# Mutational analysis of a minibinder against HypA

The target is the hydrogenase maturation factor HypA from a Marinimicrobia bacterium.

Target sequence: MHELTIAKNIVEIVEEEVEKIGNVIKVKEIYFKAGALNAVIPESLIFSFDIVKSESKILREAVLKFEEIPIKIKCNNCDYEGILKVPEFFCPECGSTKLDVLYGKEMYVERIIVEEEKDGDKNSQESFGSK

Starting binder sequence: MSAEFLKNLLLALDALADLVVDQGATEKEVRRFINLILAKYPEFRKYLEEFFEVYQDWVAQGGDDYDLFEEAYQRYVDRVRAQ

Predicted structure:
């Protein structure tokens, strides 16, 4: 999956959410999470987003904030459950390759911060996960 | 060429190549994305025009073998890095 495609999807998802909220002047921040197994390059994603957002009146001032979700595994050969620090898929306790990935495949917009027309700030948050 | 300029230029060129290969963009869509980049990075004009020539040469050869596009693109990137 390429960062330009991801950036376009983020814009589409956020624009749809903004339409549902109504009365939004602009999006200020977008919090986006991707599991490490997606191999997202943060600089590439942010660059692509900054280009793509310029076509959106509501998003052109938005700042994309990216967070990587670590890989968490469960070993089916022993009782180990924990974070896998390297791309080699071996249980650090027993060396088994029989692993279930509990986290690390997700990709979602966690929340957005918006400016609304009414008096005072009204913010909405949207969470999309691997669910 | 500064390291910062080259880094951002390569990000732009890679996004354009992704548009062609991953999304199968039309010439009109490639031109549109180039113009979006130029609105923020007018200093990239020479390089984006050169990229577009590489793209157009590929289209003239049929525009249906994406492995050939990737080879032509990589040769162009190598020339850019050598500057």

All structures and binding effects described here are predicted by computation, and none has been measured.

## 1. Variant L11A

The mutation L11A, in the binder's first helix, makes predicted binding much weaker than that of the starting design, which remains the incumbent. Leucine lies against target S44 and F47, whereas alanine reaches only F47. Binder Y41 also loses touch with target I51. The shorter side chain probably leaves a hydrophobic patch underfilled.

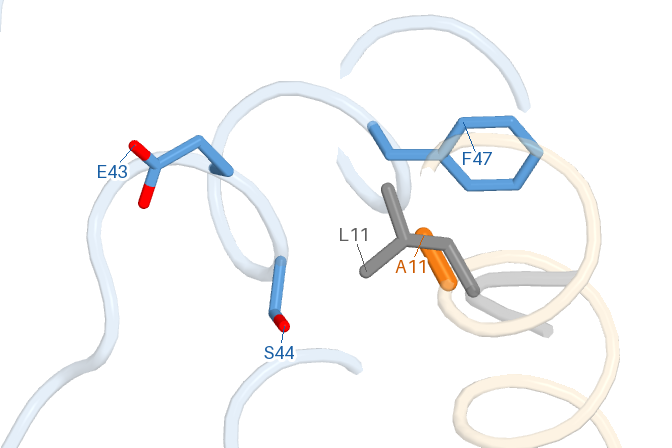
L11A beside target E43, S44 and F47, with the old side chain gray, the new one orange and target residues blue, as in all close-ups. Each close-up shows one of several predicted models, with close polar atoms joined by dashes; the text follows the consensus of the predictions, so the two can differ.

## 2. Variant A15P, R32Q, K40Y

With A15P in the first helix and R32Q and K40Y in the second, the binder falls far behind the incumbent. The model cannot place it reliably, so its contacts are unknown. In the incumbent, A15 grazes target L4 and S48, R32 forms a salt bridge with target E55, and K40 brushes target D50 and I51. Proline may distort the helix and glutamine lacks the charge for the bridge, but no single mutation can be blamed.

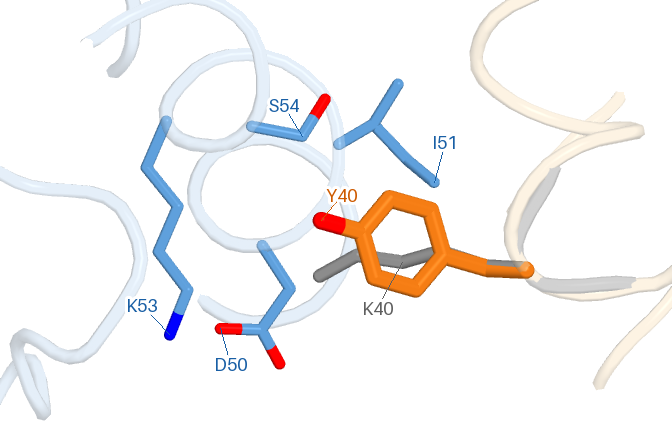
K40Y near target D50, I51, K53 and S54, with the variant laid onto the incumbent's pose.

## 3. Variant L11Y, A12W, I37M

Combining L11Y, A12W and I37M leaves the binder far less likely to bind, by the model, and it is set aside. Again no dependable binding arrangement emerges. The original L11 and A12 both meet target F47, while I37, in the second helix, rests against target I51. Adjacent large aromatic side chains could crowd F47, although their effects cannot be separated from that of the methionine.

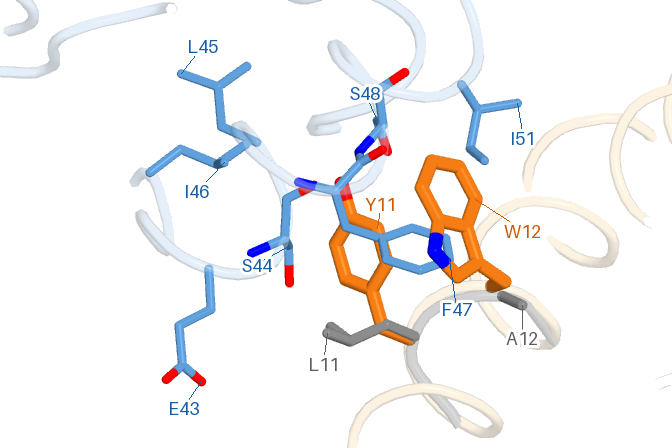
L11Y and A12W near target S44, F47 and I51, with the variant laid onto the incumbent's pose.

## 4. Variant D18E

D18E, in the first helix, is expected to enhance affinity, and this variant becomes the incumbent. Aspartate only skims the target's N-terminal residues. Glutamate, longer by a methylene group, settles against target H2 and L4 and hydrogen bonds to the backbone of E3, L4 and T5.

Backbone NH groups at the start of a helix lack their usual partners, and a carboxylate is well suited to capping them. This plausibly outweighs both the nearby negative charge of target E3 and the loss of packing between binder Q23 and target K8.

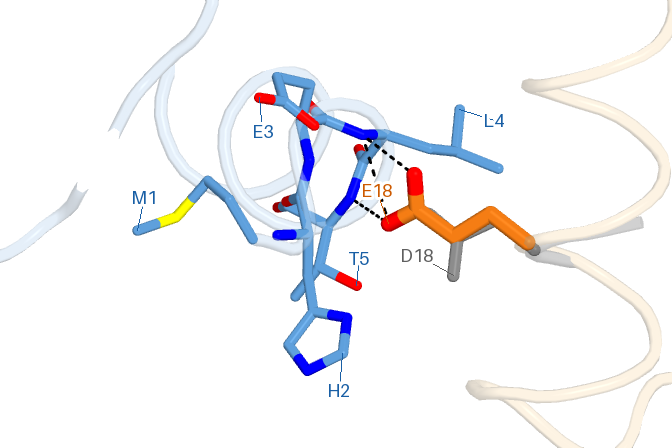
D18E beside target residues M1 to T5.

## 5. Variant E43D

The prediction is essentially unchanged by E43D, in the binder's third helix, and the D18E design remains the incumbent. Neither acidic residue makes lasting contact with the target, so side-chain length appears to matter little here.

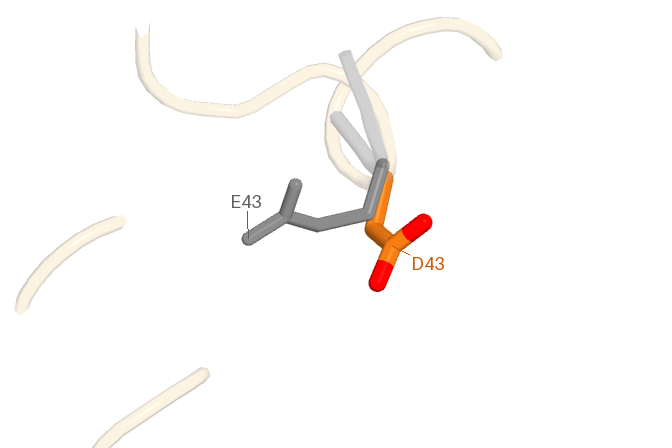
Binder mutation E43D, with no target residue close enough to be drawn.

## 6. Variant A12F

The modelled interface deteriorates sharply with A12F, which is not retained. Phenylalanine touches target F47, as alanine does, but the neighbouring binder residue L11 loses its own contact with that ring. Binder K40 gains a hydrogen bond to the backbone of target D50. A likely reading is that position 12 has room only for a small side chain, and that extra bulk displaces useful packing.

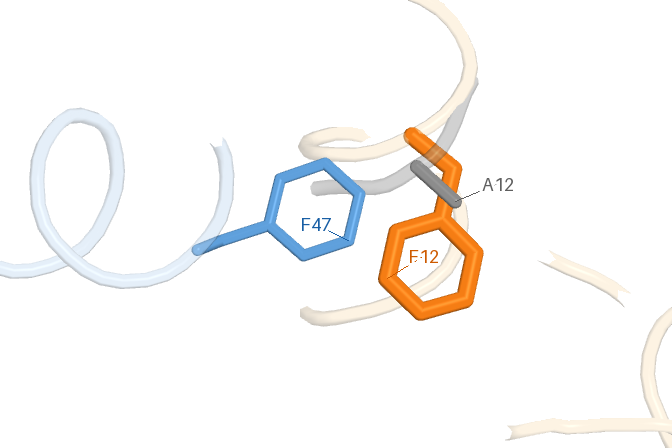
A12F beside target F47.

## 7. Variant L11F, F33V, Y41W

Together, L11F, F33V and Y41W come out far behind in the prediction, and the incumbent stands. F11 extends the leucine's contacts with target S44 and F47 to target I41 and E43. In the second helix, however, V33 gives up the phenylalanine's hold on target L4 and I51. In the following loop, W41 keeps target F47 but loses I51.

Binder L36 and F44 pick up contacts with target I51 and F47, respectively. Thinner coverage of L4 and I51 could still explain the result, though this variant isolates none of its mutations.

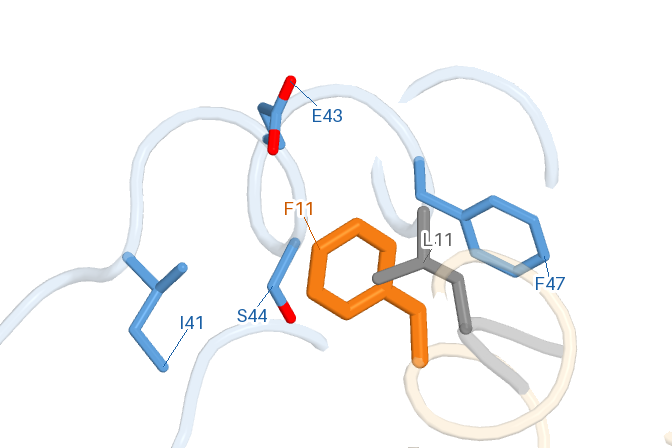
L11F beside target I41, E43, S44 and F47.

## 8. Variant Y66K

Y66K, in the fourth helix, leaves predicted binding about where it was and is not carried forward. Neither tyrosine nor lysine engages the target steadily, which may be why so large a chemical change is tolerated.

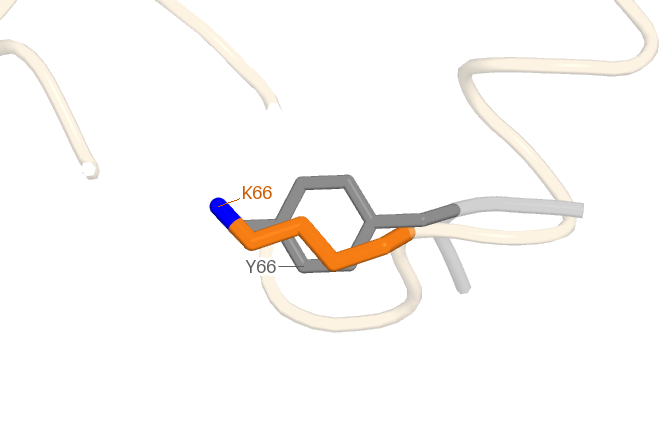
Y66K, with no target residue close enough to be drawn.

## 9. Variant L36W

L36W, in the second helix, is expected to reduce affinity greatly, so the incumbent keeps its leucine. That leucine leans on target E55, while tryptophan also reaches target I51 and V52. The added contacts do not explain the decline. The bulky indole may fit poorly between the helices, and a broader footprint is no guarantee of a better design.

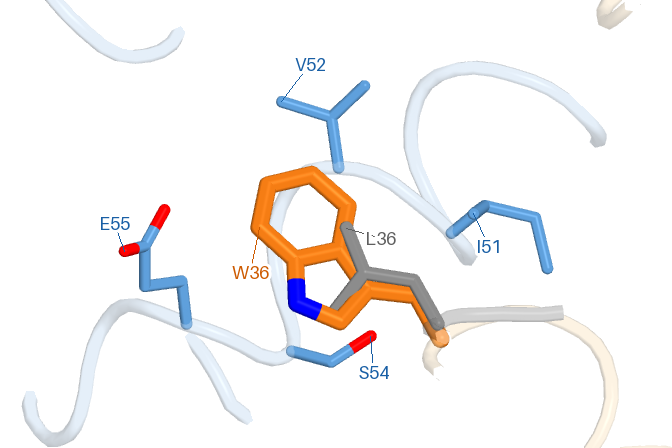
L36W beside target I51, V52, S54 and E55.

## 10. Variant D14R, D22V, K28R

The modelled interface improves with D14R and D22V in the first helix and K28R in the second. All three join D18E in the new incumbent. D14 has no persistent target partner, but R14 lies along target M1, forms a salt bridge with E3 and hydrogen bonds to S44. Position 22 stays peripheral, trading a glancing contact with target H2 for equally light ones with M1 and T5. Position 28 makes no stable contact with either side chain.

A long, positive side chain near the acidic target E3 is the most plausible source of the gain, but D14R is not tested alone.

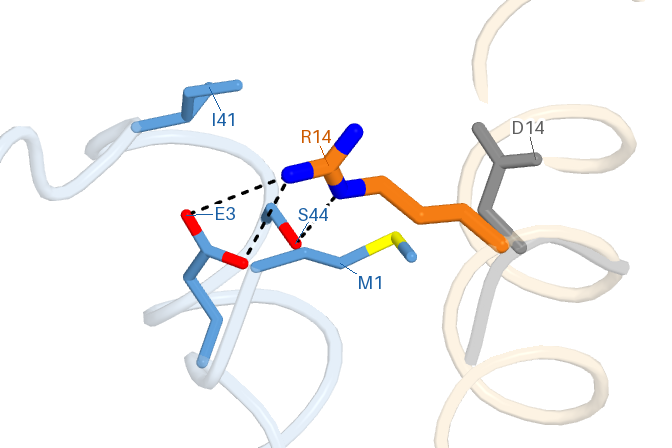
D14R beside target M1, E3, I41 and S44.

## 11. Variant L19Y

L19Y, in the first helix, comes out level with the incumbent in the prediction and is not adopted. Tyrosine preserves the leucine's contact with target L4 and adds a hydrogen bond to target K8. Meanwhile, the salt bridge between binder K7 and target E43 disappears. These changes may offset each other, and either side chain seems able to cover L4.

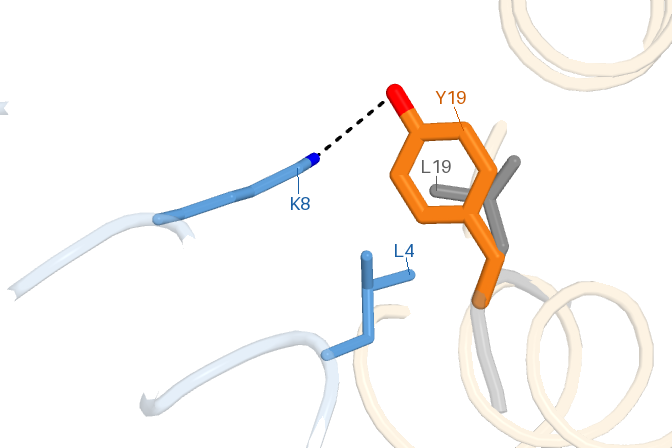
L19Y beside target L4 and K8.

## 12. Variant E18Y

Predicted binding is much weaker with E18Y, and glutamate stays. Tyrosine still touches target H2 and L4 and hydrogen bonds to T5, but it loses M1 and the bonds to the backbone of E3, L4 and T5. Elsewhere, binder R14 loses its hydrogen bond to target S44, and binder K40 exchanges a salt bridge with target D50 for contact with I51.

Removing the like charge beside target E3 does not compensate. Taken with D18E, this suggests that the site needs both a carboxylate and enough reach to deliver it to the backbone.

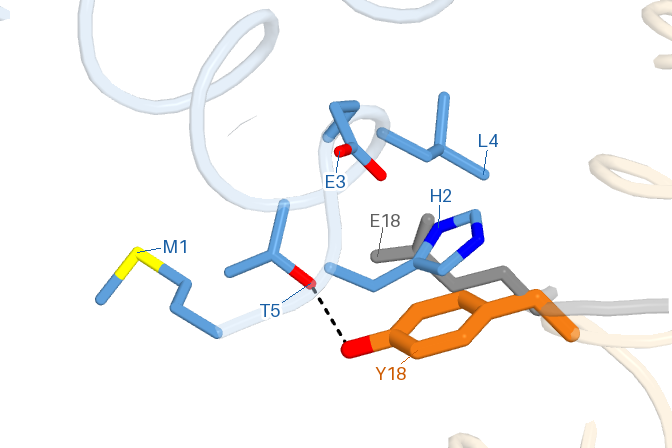
E18Y beside target residues M1 to T5.

## 13. Variant L36F

With L36F the binder is less likely to bind, by the model, and the incumbent is unchanged. Phenylalanine meets target E55 just as leucine does, so the contacts offer no clear explanation. Since tryptophan also fares poorly here, the position may suit a branched aliphatic side chain better than a rigid ring.

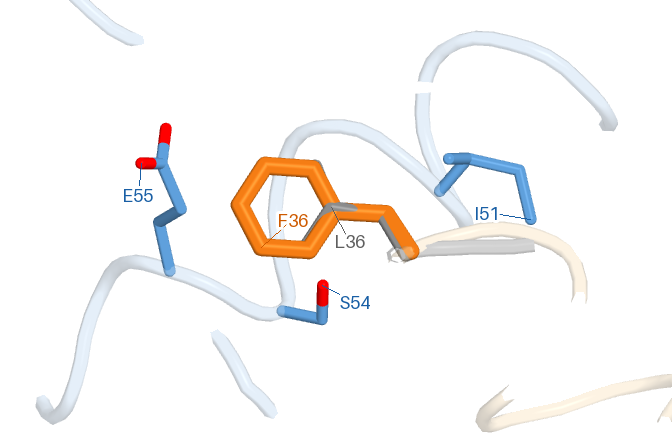
L36F beside target I51, S54 and E55.

## 14. Variant L11F

On its own, L11F makes no appreciable difference to predicted binding, and leucine is retained. Both side chains lie against target E43, S44 and F47 in this background. Binder K40 gains contact with target I51, while R14 loses its hydrogen bond to target S44.

Position 11 thus appears to need hydrophobic bulk without demanding an exact shape. The result also points to F33V, Y41W or the combination as the trouble in variant 7, although that variant has an earlier background.

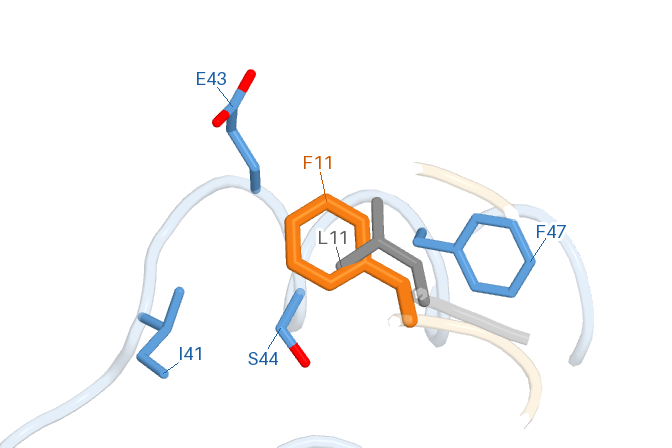
L11F beside target I41, E43, S44 and F47.

## 15. Variant F33D

F33D causes a severe deterioration of the modelled interface and is discarded. Phenylalanine spans target L4 and I51, whereas aspartate keeps L4, loses I51 and forms a salt bridge with target K8. Binder R14 also loses target M1, and E18 loses target H2 and its bond to the E3 backbone.

New contacts from binder N8 to target F47 and from V22 to target H2 do not make up for this. Replacing a large nonpolar ring with a small charged group probably costs more than the salt bridge returns.

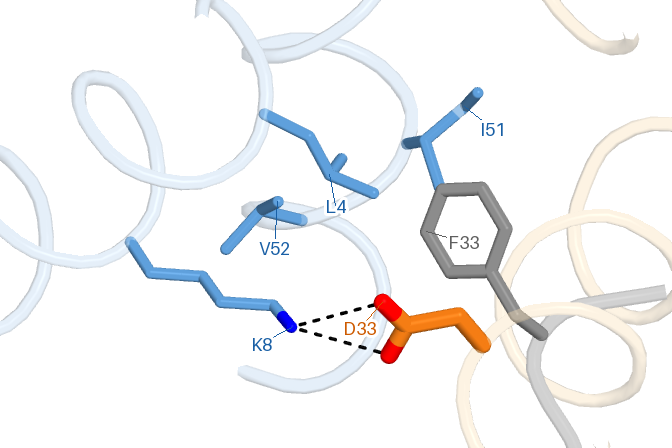
F33D beside target L4, K8, I51 and V52.

## 16. Variant A15N

A15N comes out behind in the prediction, leaving the incumbent in place. Alanine only grazes target L4 and S48, while asparagine presses against F47 and S48 and hydrogen bonds to S48. These gains do not account for the outcome. Partly burying a polar amide may be costly, and asparagine also favors helices less than alanine does.

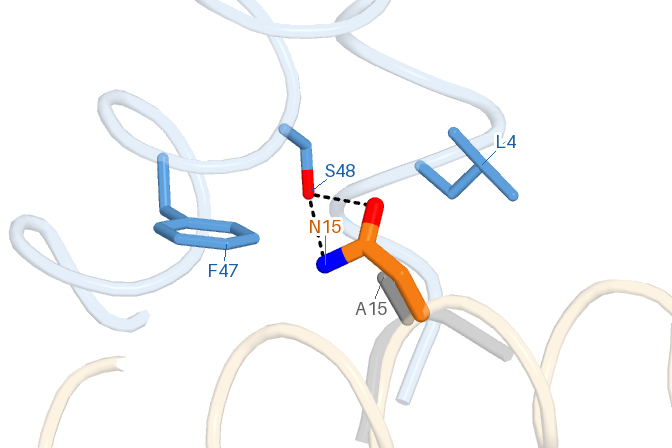
A15N beside target L4, F47 and S48.

## The final design and the target's preferences

The best design is variant 10, carrying D14R, D18E, D22V and K28R. Its predicted binding is stronger than that of the starting design, and its interface is modelled with confidence.

Final binder sequence: MSAEFLKNLLLALRALAELVVVQGATEREVRRFINLILAKYPEFRKYLEEFFEVYQDWVAQGGDDYDLFEEAYQRYVDRVRAQ

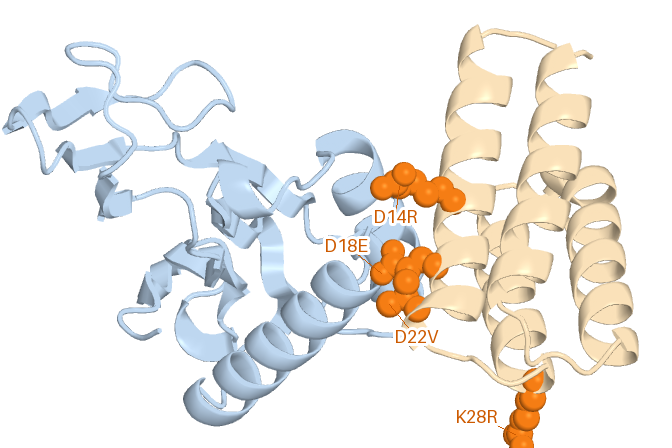
The final complex, with the target pale blue, the binder pale orange and side chains that differ from the start shown as orange spheres.

The predictions favor hydrophobic coverage of target L4, F47 and I51 by the binder's first two helices and the following loop. Binder position 11 accepts leucine or phenylalanine, position 19 accepts leucine or tyrosine, and position 33 does best with phenylalanine among the residues tried. Binder I37 and Y41 complete this surface, though neither is tested alone.

At the target's N-terminus, the model prefers glutamate at binder position 18 to cap the backbone, probably helped by arginine at 14 pairing with target E3. Around the hydrophobic centre, binder K7, R32 and K40 pair with target E43, E55 and D50, respectively, and binder Q23 hydrogen bonds to target T5 and K8. The individual value of these contacts is not established.

The predictions favor keeping alanine at binder positions 12 and 15 and leucine at 36, where larger replacements fare worse even when they add contacts. They also argue against shrinking position 11 to alanine, placing aspartate at 33, or giving up the backbone hydrogen bonds at 18.